The target is a cupin domain protein from Eubacteriales. The site of interest spans several strands and their neighboring loops, where acidic side chains lie alongside methionines and a tyrosine.

Target sequence: MYYVATLENSPWVKTPPPNERILRCLISPELDPTNHDIACGMTELQPGCTSDFRAHDEGEMFICIAGKGHVRVGDDMVEMHPISVVYVPKNTLHQIYSDMDDTFTLLWVLTPPFGGDRMVLEMAKQKDQ

The starting design is a 63-residue helical minibinder: MEEKLFKEAVKLLKKYGFSEKEVEEFFKAKGISPRFFLRFVGDDPKRLDFFVRLLRKFKKEKK

Predicted starting complex, target first:
């Protein structure tokens, strides 16, 4: 058996200022109970928007699929354009910076799951209530 | 040392009309240390401009 994520079947939320972005959960054990291994989602940042500067207990891979921007890893800035891929080890501070021109769209992959994916799904559930 | 680096960062941004308080608020809100800012900007006017534009957007949104 397998699971297919589309934009239509994937929960999403728009986060509030100061870190406005669209977060969408594509792959999660919360969406497909046969999956115990991985989470995948998407983030869209409007020009000049940023995420918070955070670390978490998951490794995170970022894949740029549209626009341009940077992934900050600690004190380094990794330039991103389609297709750029960066892997951020667990417990490493990171932050996303969109450039000023176009929407910056990243896929994110988390291992293990049940961190960022669960957070997005919880926020999306609250949005519907 | 962090205070010295912060004053150095403010020197660069004051040229664009930002007060020290505005720079401090921006750095705190975005998790930007003075060391990170100065290291990324270096002598590159494009990188400085990038942060100037972000700070302008931040200031506008605080209204």
């Amino acid at each position: 058996m397998y699971y297919v994520a589309t934009l239509e079947n994937s929960p999403w939320v728009k986060t509030p200022p100061p870190n406005e972005r669209i977060l969408r959960c594509l792959i999660s054990p919360e969406l497909d109970p046969t999956n115990h291994d991985i989470a995948c989602g998407m983030t869209e940042l409007q020009p000049g928007c940023t995420s918070d500067f955070r670390a978490h207990d998951e490794g995170e891979m970022f894949i740029c699929i549209a626009g341009k921007g940077h992934v900050r890893v600690g004190d380094d800035m990794v330039e991103m354009h389609p297709i750029s891929v960066v892997y951020v080890p667990k417990n490493t501070l990171h932050q996303i910076y969109s450039d000023m021109d176009d929407t910056f769209t990243l896929l994110w992959v988390l291992t293990p799951p049940f961190g960022g994916d669960r957070m997005v799904l919880e926020m999306a559930k609250q949005k519907d209530q | 040392m962090e205070e010295k680096l912060f004053k150095e960062a403010v020197k660069l941004l004051k040229k664009y009309g930002f007060s020290e308080k505005e720079v401090e608020e921006f750095f705190k809100a975005k998790g930007i240390s003075p060391r990170f800012f100065l290291r990324f900007v270096g002598d590159d006017p494009k990188r400085l401009d990038f942060f100037v534009r972000l700070l302008r957007k931040f200031k506008k949104e605080k209204k």

All structures and outcomes here come from computation, with no assay behind them.

At the start, binder helix 2 and the following loop make hydrogen bonds through Lys30 and Gly31. Helix 3 faces the target's Arg72, Asp75, Asp76 and Met77, while helix 4 lies over its Gly48, Tyr97, Asp99 and Met100. Each design is made from the best so far, the parent, and compared with it.

The S33G+R35Y variant is predicted to bind far worse. In the parent, binder Ser33 only grazes target Arg72, and binder Arg35 forms a salt bridge with target Asp75. Tyrosine gives up that charge and glycine may loosen the loop. No reliable complex emerges, and either mutation could be responsible.

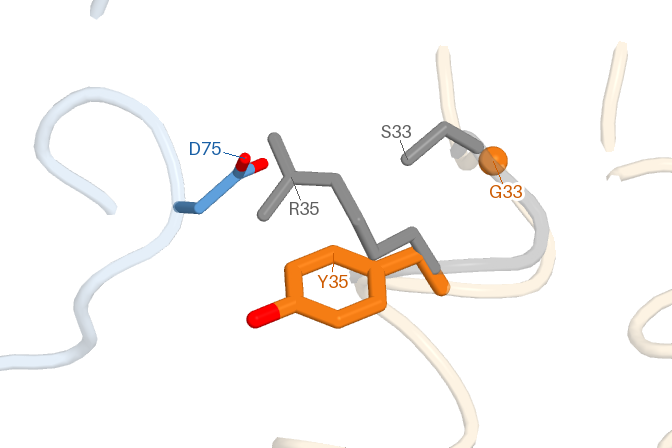
S33G+R35Y near target Asp75, with old side chains in gray, new ones in orange and target residues in blue. Only one of the repeated predictions is pictured each time, with dashes for its possible hydrogen bonds; a bond that most other predictions lack is treated as absent in the text.

S33L+L54I seems to hurt predicted binding badly, again leaving no dependable pose. Binder Leu54, in helix 4, rests on target Gly48 and Tyr97. Isoleucine branches closer to the backbone and may fit less well there, but the bulky leucine in the loop is equally suspect.

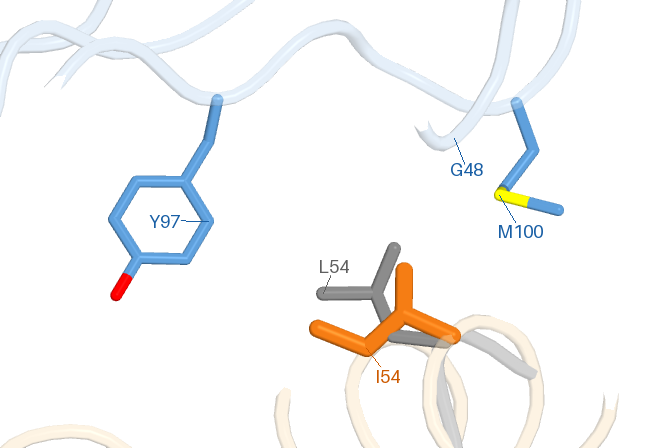
L54I, laid onto the parent's pose, with target Gly48, Tyr97 and Met100.

K30Y+G31A is predicted to weaken binding greatly. Binder Lys30 hydrogen-bonds to target Thr50, Gln95 and the Pro18 backbone, while the Gly31 backbone bonds to target Arg72. Tyrosine lacks lysine's flexible reach, and alanine restricts backbone angles. Either might explain why the complex becomes uncertain.

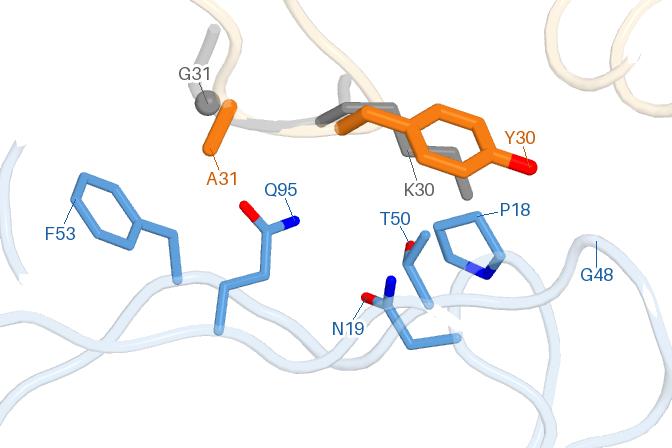
K30Y+G31A with target Pro18, Thr50 and Gln95.

The S33D+F36H variant probably binds much worse, as modelled. Binder Phe36, in helix 3, sits against target Arg72, Asp75 and Met77. Histidine makes this contact more polar, while aspartate brings negative charge toward the target's acidic patch. No convincing pose remains to separate the two effects.

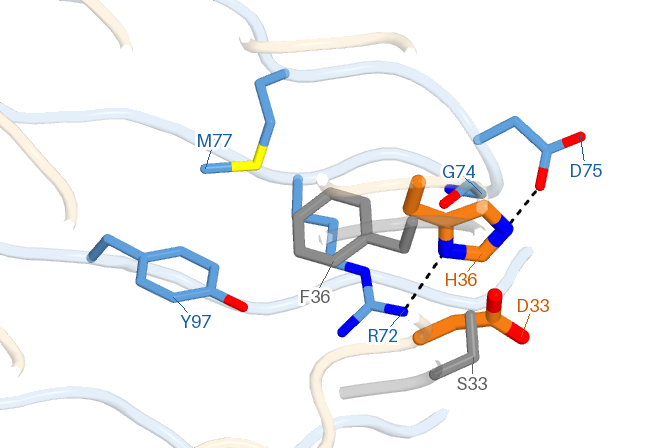
S33D+F36H with target Arg72, Asp75 and Met77.

G31D+F36N also appears very damaging to predicted binding, with no settled placement. The binder loses both its flexible loop glycine and the ring that covers target Met77. Small, polar asparagine is plausibly a poor replacement, though it is not tested alone.

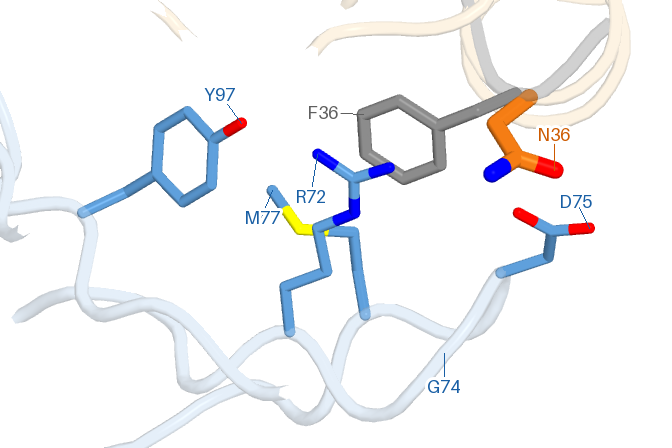
F36N, laid onto the parent's pose, with target Arg72, Asp75 and Met77.

F36Y+R53L is predicted to weaken binding sharply. Tyrosine adds a hydroxyl to the ring at binder position 36, and leucine shortens the helix 4 side chain lying along target Met100. Crowding or lost reach could each matter, but the model offers no trustworthy complex to inspect.

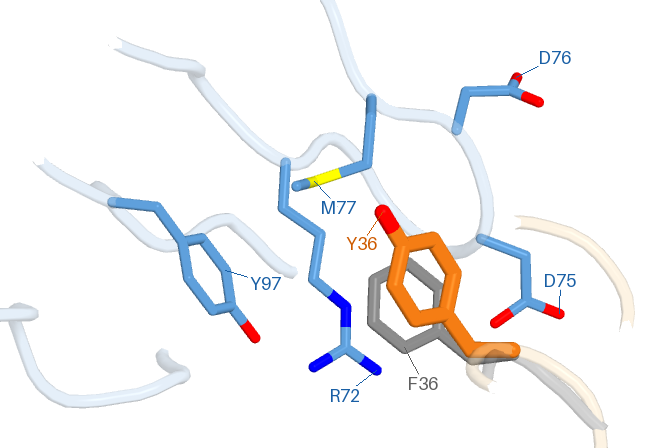
F36Y, laid onto the parent's pose, with target Arg72, Asp75 and Met77.

The F36M variant is expected to bind better. Methionine keeps the contacts with target Arg72, Asp75 and Met77. Nearby, binder Ser33 gains a hydrogen bond to Asp75, Arg35 packs against that same aspartate, and Phe40 reaches target His70. A flexible nonpolar chain may let helix 3 settle more closely than a rigid ring does. This design becomes the parent.

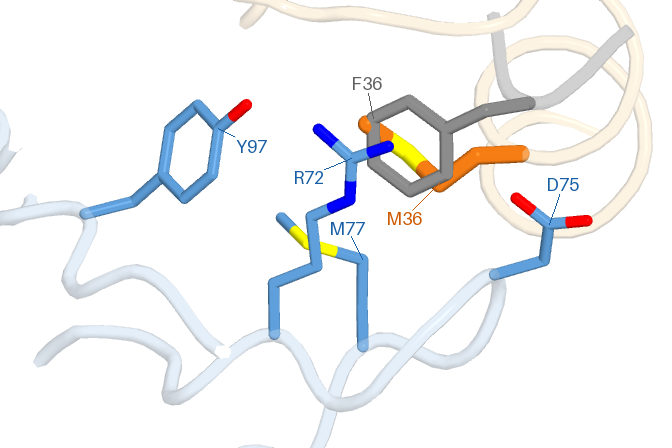
F36M with target Arg72, Asp75, Met77 and Tyr97.

R39S seems to cost a great deal of predicted binding. Binder Arg39, in helix 3, forms a salt bridge with target Asp76. Serine has neither the charge nor the length for it, and the pose is no longer reliable. Because this mutation stands alone, it suggests that the bridge is an important anchor.

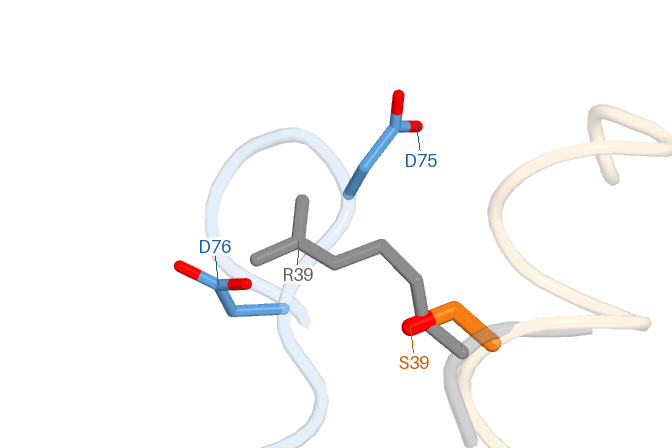
R39S with target Asp75 and Asp76.

K57A is predicted to weaken binding. Binder Lys57, in helix 4, lies against target Gly48, whereas alanine merely brushes target Met100. New contacts from binder Lys30 to target Thr50 and from Leu54 to Met100 apparently do not compensate. Glycine leaves its backbone exposed, and covering it from here probably takes a long side chain.

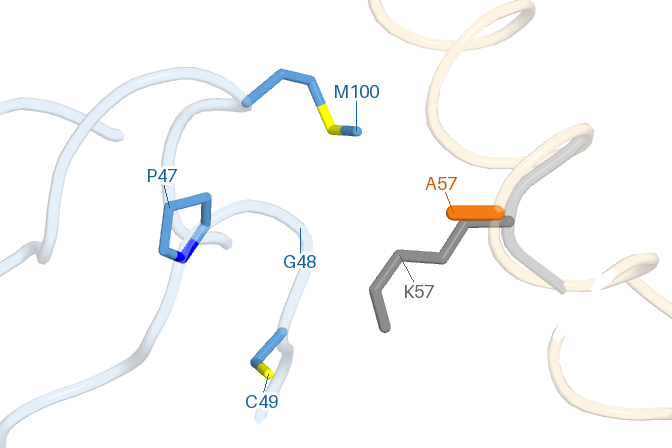
K57A with target Pro47, Gly48, Cys49 and Met100.

The S33T+F50Y variant probably binds better, according to the model. Threonine preserves the loop's hydrogen bond to target Asp75. In helix 4, binder Tyr50 keeps phenylalanine's contacts with target Tyr97 and Met100, touches Asp99, and hydrogen-bonds to the Ser98 backbone. Binder Leu54 also gains contacts with target Thr50 and Met100. The new hydrogen bond is an attractive explanation, but neither mutation is isolated. Both are carried into the new parent.

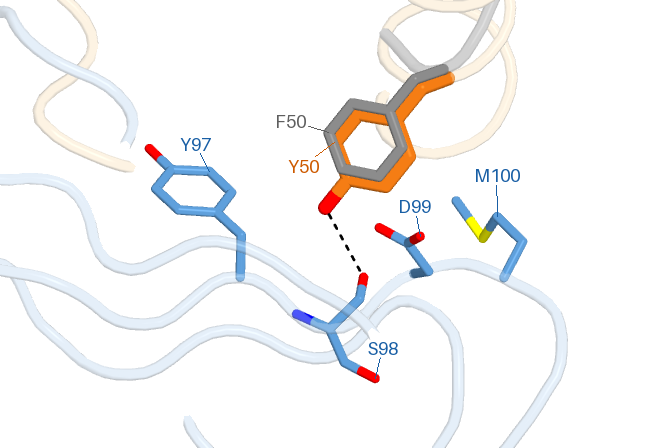
F50Y with target Tyr97, Ser98, Asp99 and Met100.

K57M seems to make little difference to predicted binding. Methionine covers target Gly48 as lysine does and also reaches Met100. Together with the alanine result, this suggests that length matters more than charge at binder position 57. The parent keeps its lysine.

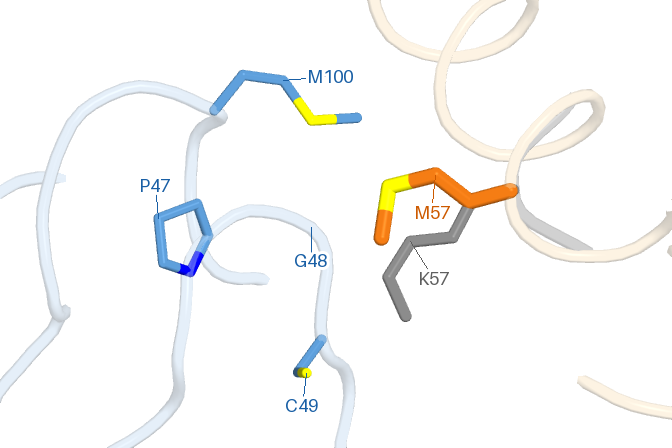
K57M with target Pro47, Gly48, Cys49 and Met100.

R35I+R53M is predicted to weaken binding substantially. Binder Ile35 lies against target Asp75, which the parent's arginine now hardly touches, and Met53 still meets target Met100. Binder Leu54 loses its Met100 contact. These modest shifts do not explain so large a drop, although removing two positive charges near an acidic surface may contribute.

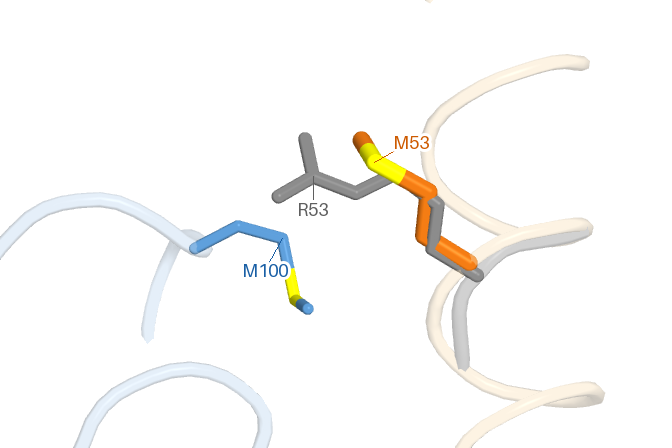
R53M with target Met100.

The R39F+Y50V variant is expected to bind far worse and has no credible pose. Phenylalanine cannot form the salt bridge to target Asp76. Valine lacks both the ring that meets target Tyr97 and the hydroxyl that can reach the Ser98 backbone. Helices 3 and 4 may thus each lose a foothold.

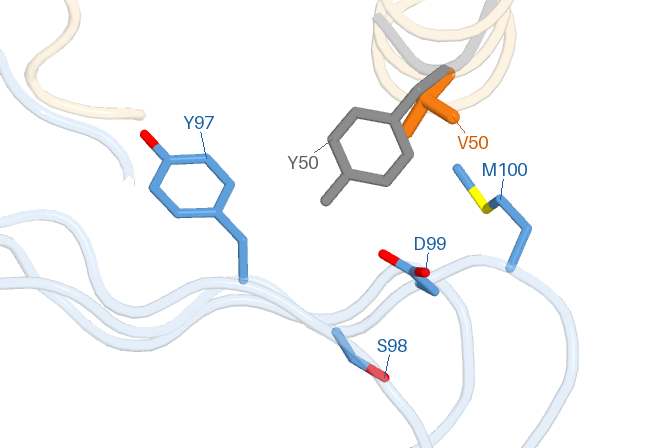
Y50V, laid onto the parent's pose, with target Tyr97, Ser98, Asp99 and Met100.

R39H+R53F appears to harm predicted binding severely, leaving the placement unresolved. Histidine is shorter than arginine and mostly neutral, so it is probably a poor partner for target Asp76. Phenylalanine puts a rigid ring beside target Met100, but its share of the loss is unknown.

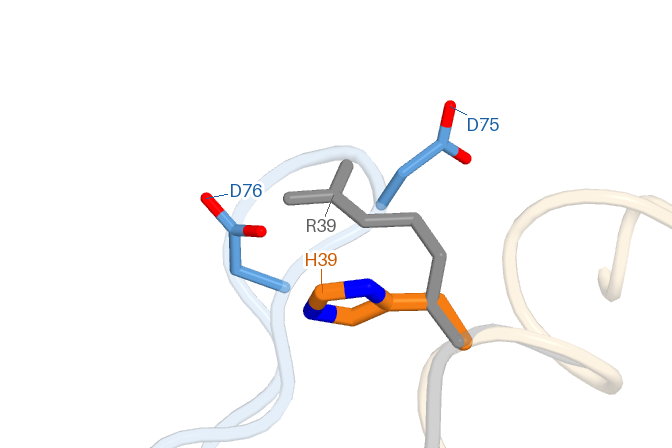
R39H, laid onto the parent's pose, with target Asp75 and Asp76.

T33D is predicted to weaken binding greatly. Binder Thr33 donates a hydrogen bond to target Asp75. Aspartate replaces that donor with a like charge, and repulsion is a likely reason that no dependable complex forms. This fits the earlier result for the design containing S33D.

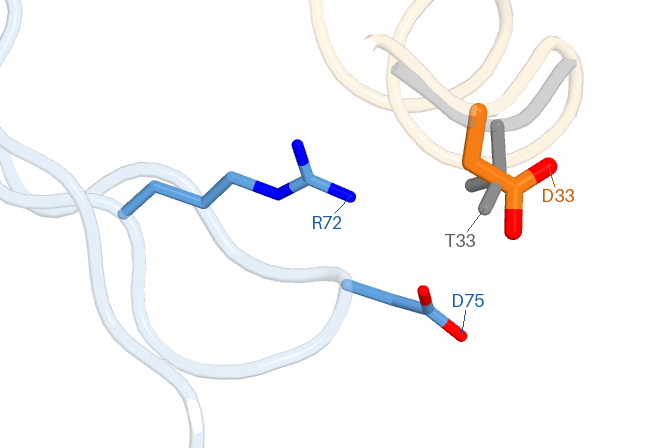
T33D with target Arg72 and Asp75.

The R39K+K63Q variant binds better in the prediction. Binder Lys39 retains the salt bridge with target Asp76, which serine, phenylalanine and histidine are ill equipped to make. Position 63, at the binder's C-terminus, has no steady target contact before or after. The contacts therefore do not explain the gain, and neither mutation can take sole credit. Both are kept.

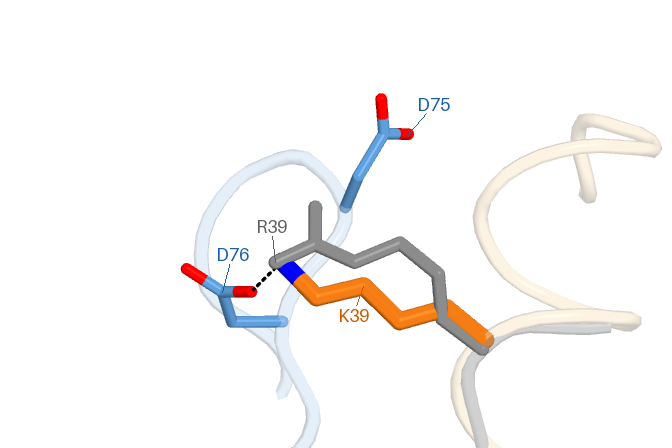
R39K with target Asp75 and Asp76.

The best design overall is thus S33T+F36M+R39K+F50Y+K63Q. It has a confidently modelled interface and is predicted to bind far better than the start.

Its sequence is: MEEKLFKEAVKLLKKYGFSEKEVEEFFKAKGITPRMFLKFVGDDPKRLDYFVRLLRKFKKEKQ

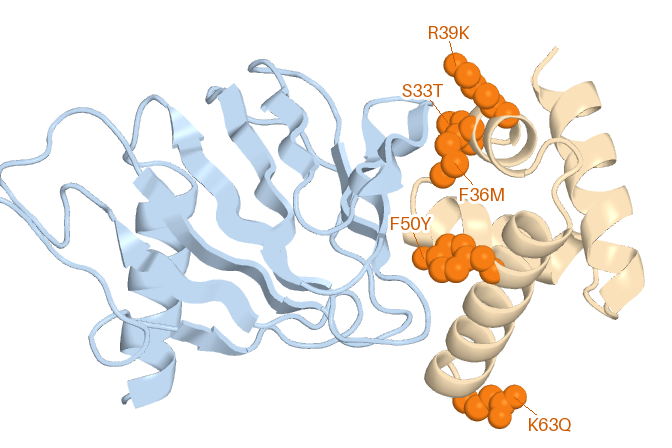
The final complex, with the target in pale blue, the binder in pale orange and side chains that differ from the start as orange spheres.

For this target, the predictions favor a small hydroxyl side chain at binder position 33 for target Asp75, and a long, positive one at 39 for Asp76. Between them, flexible methionine at 36 suits the surface around target Arg72 and Met77, with binder Phe40 covering His70 and Met77. On helix 4, they favor tyrosine at 50 against target Tyr97 and the Ser98 backbone, and a long side chain, charged or not, at 57 over target Gly48.

Binder Lys30, Gly31, Arg35, Arg53 and Leu54 are reasonable to retain, though they are only ever changed in pairs of mutations. The clearest things to avoid, on these predictions, are a negative charge at 33, loss of the positive charge at 39, and a short side chain at 57.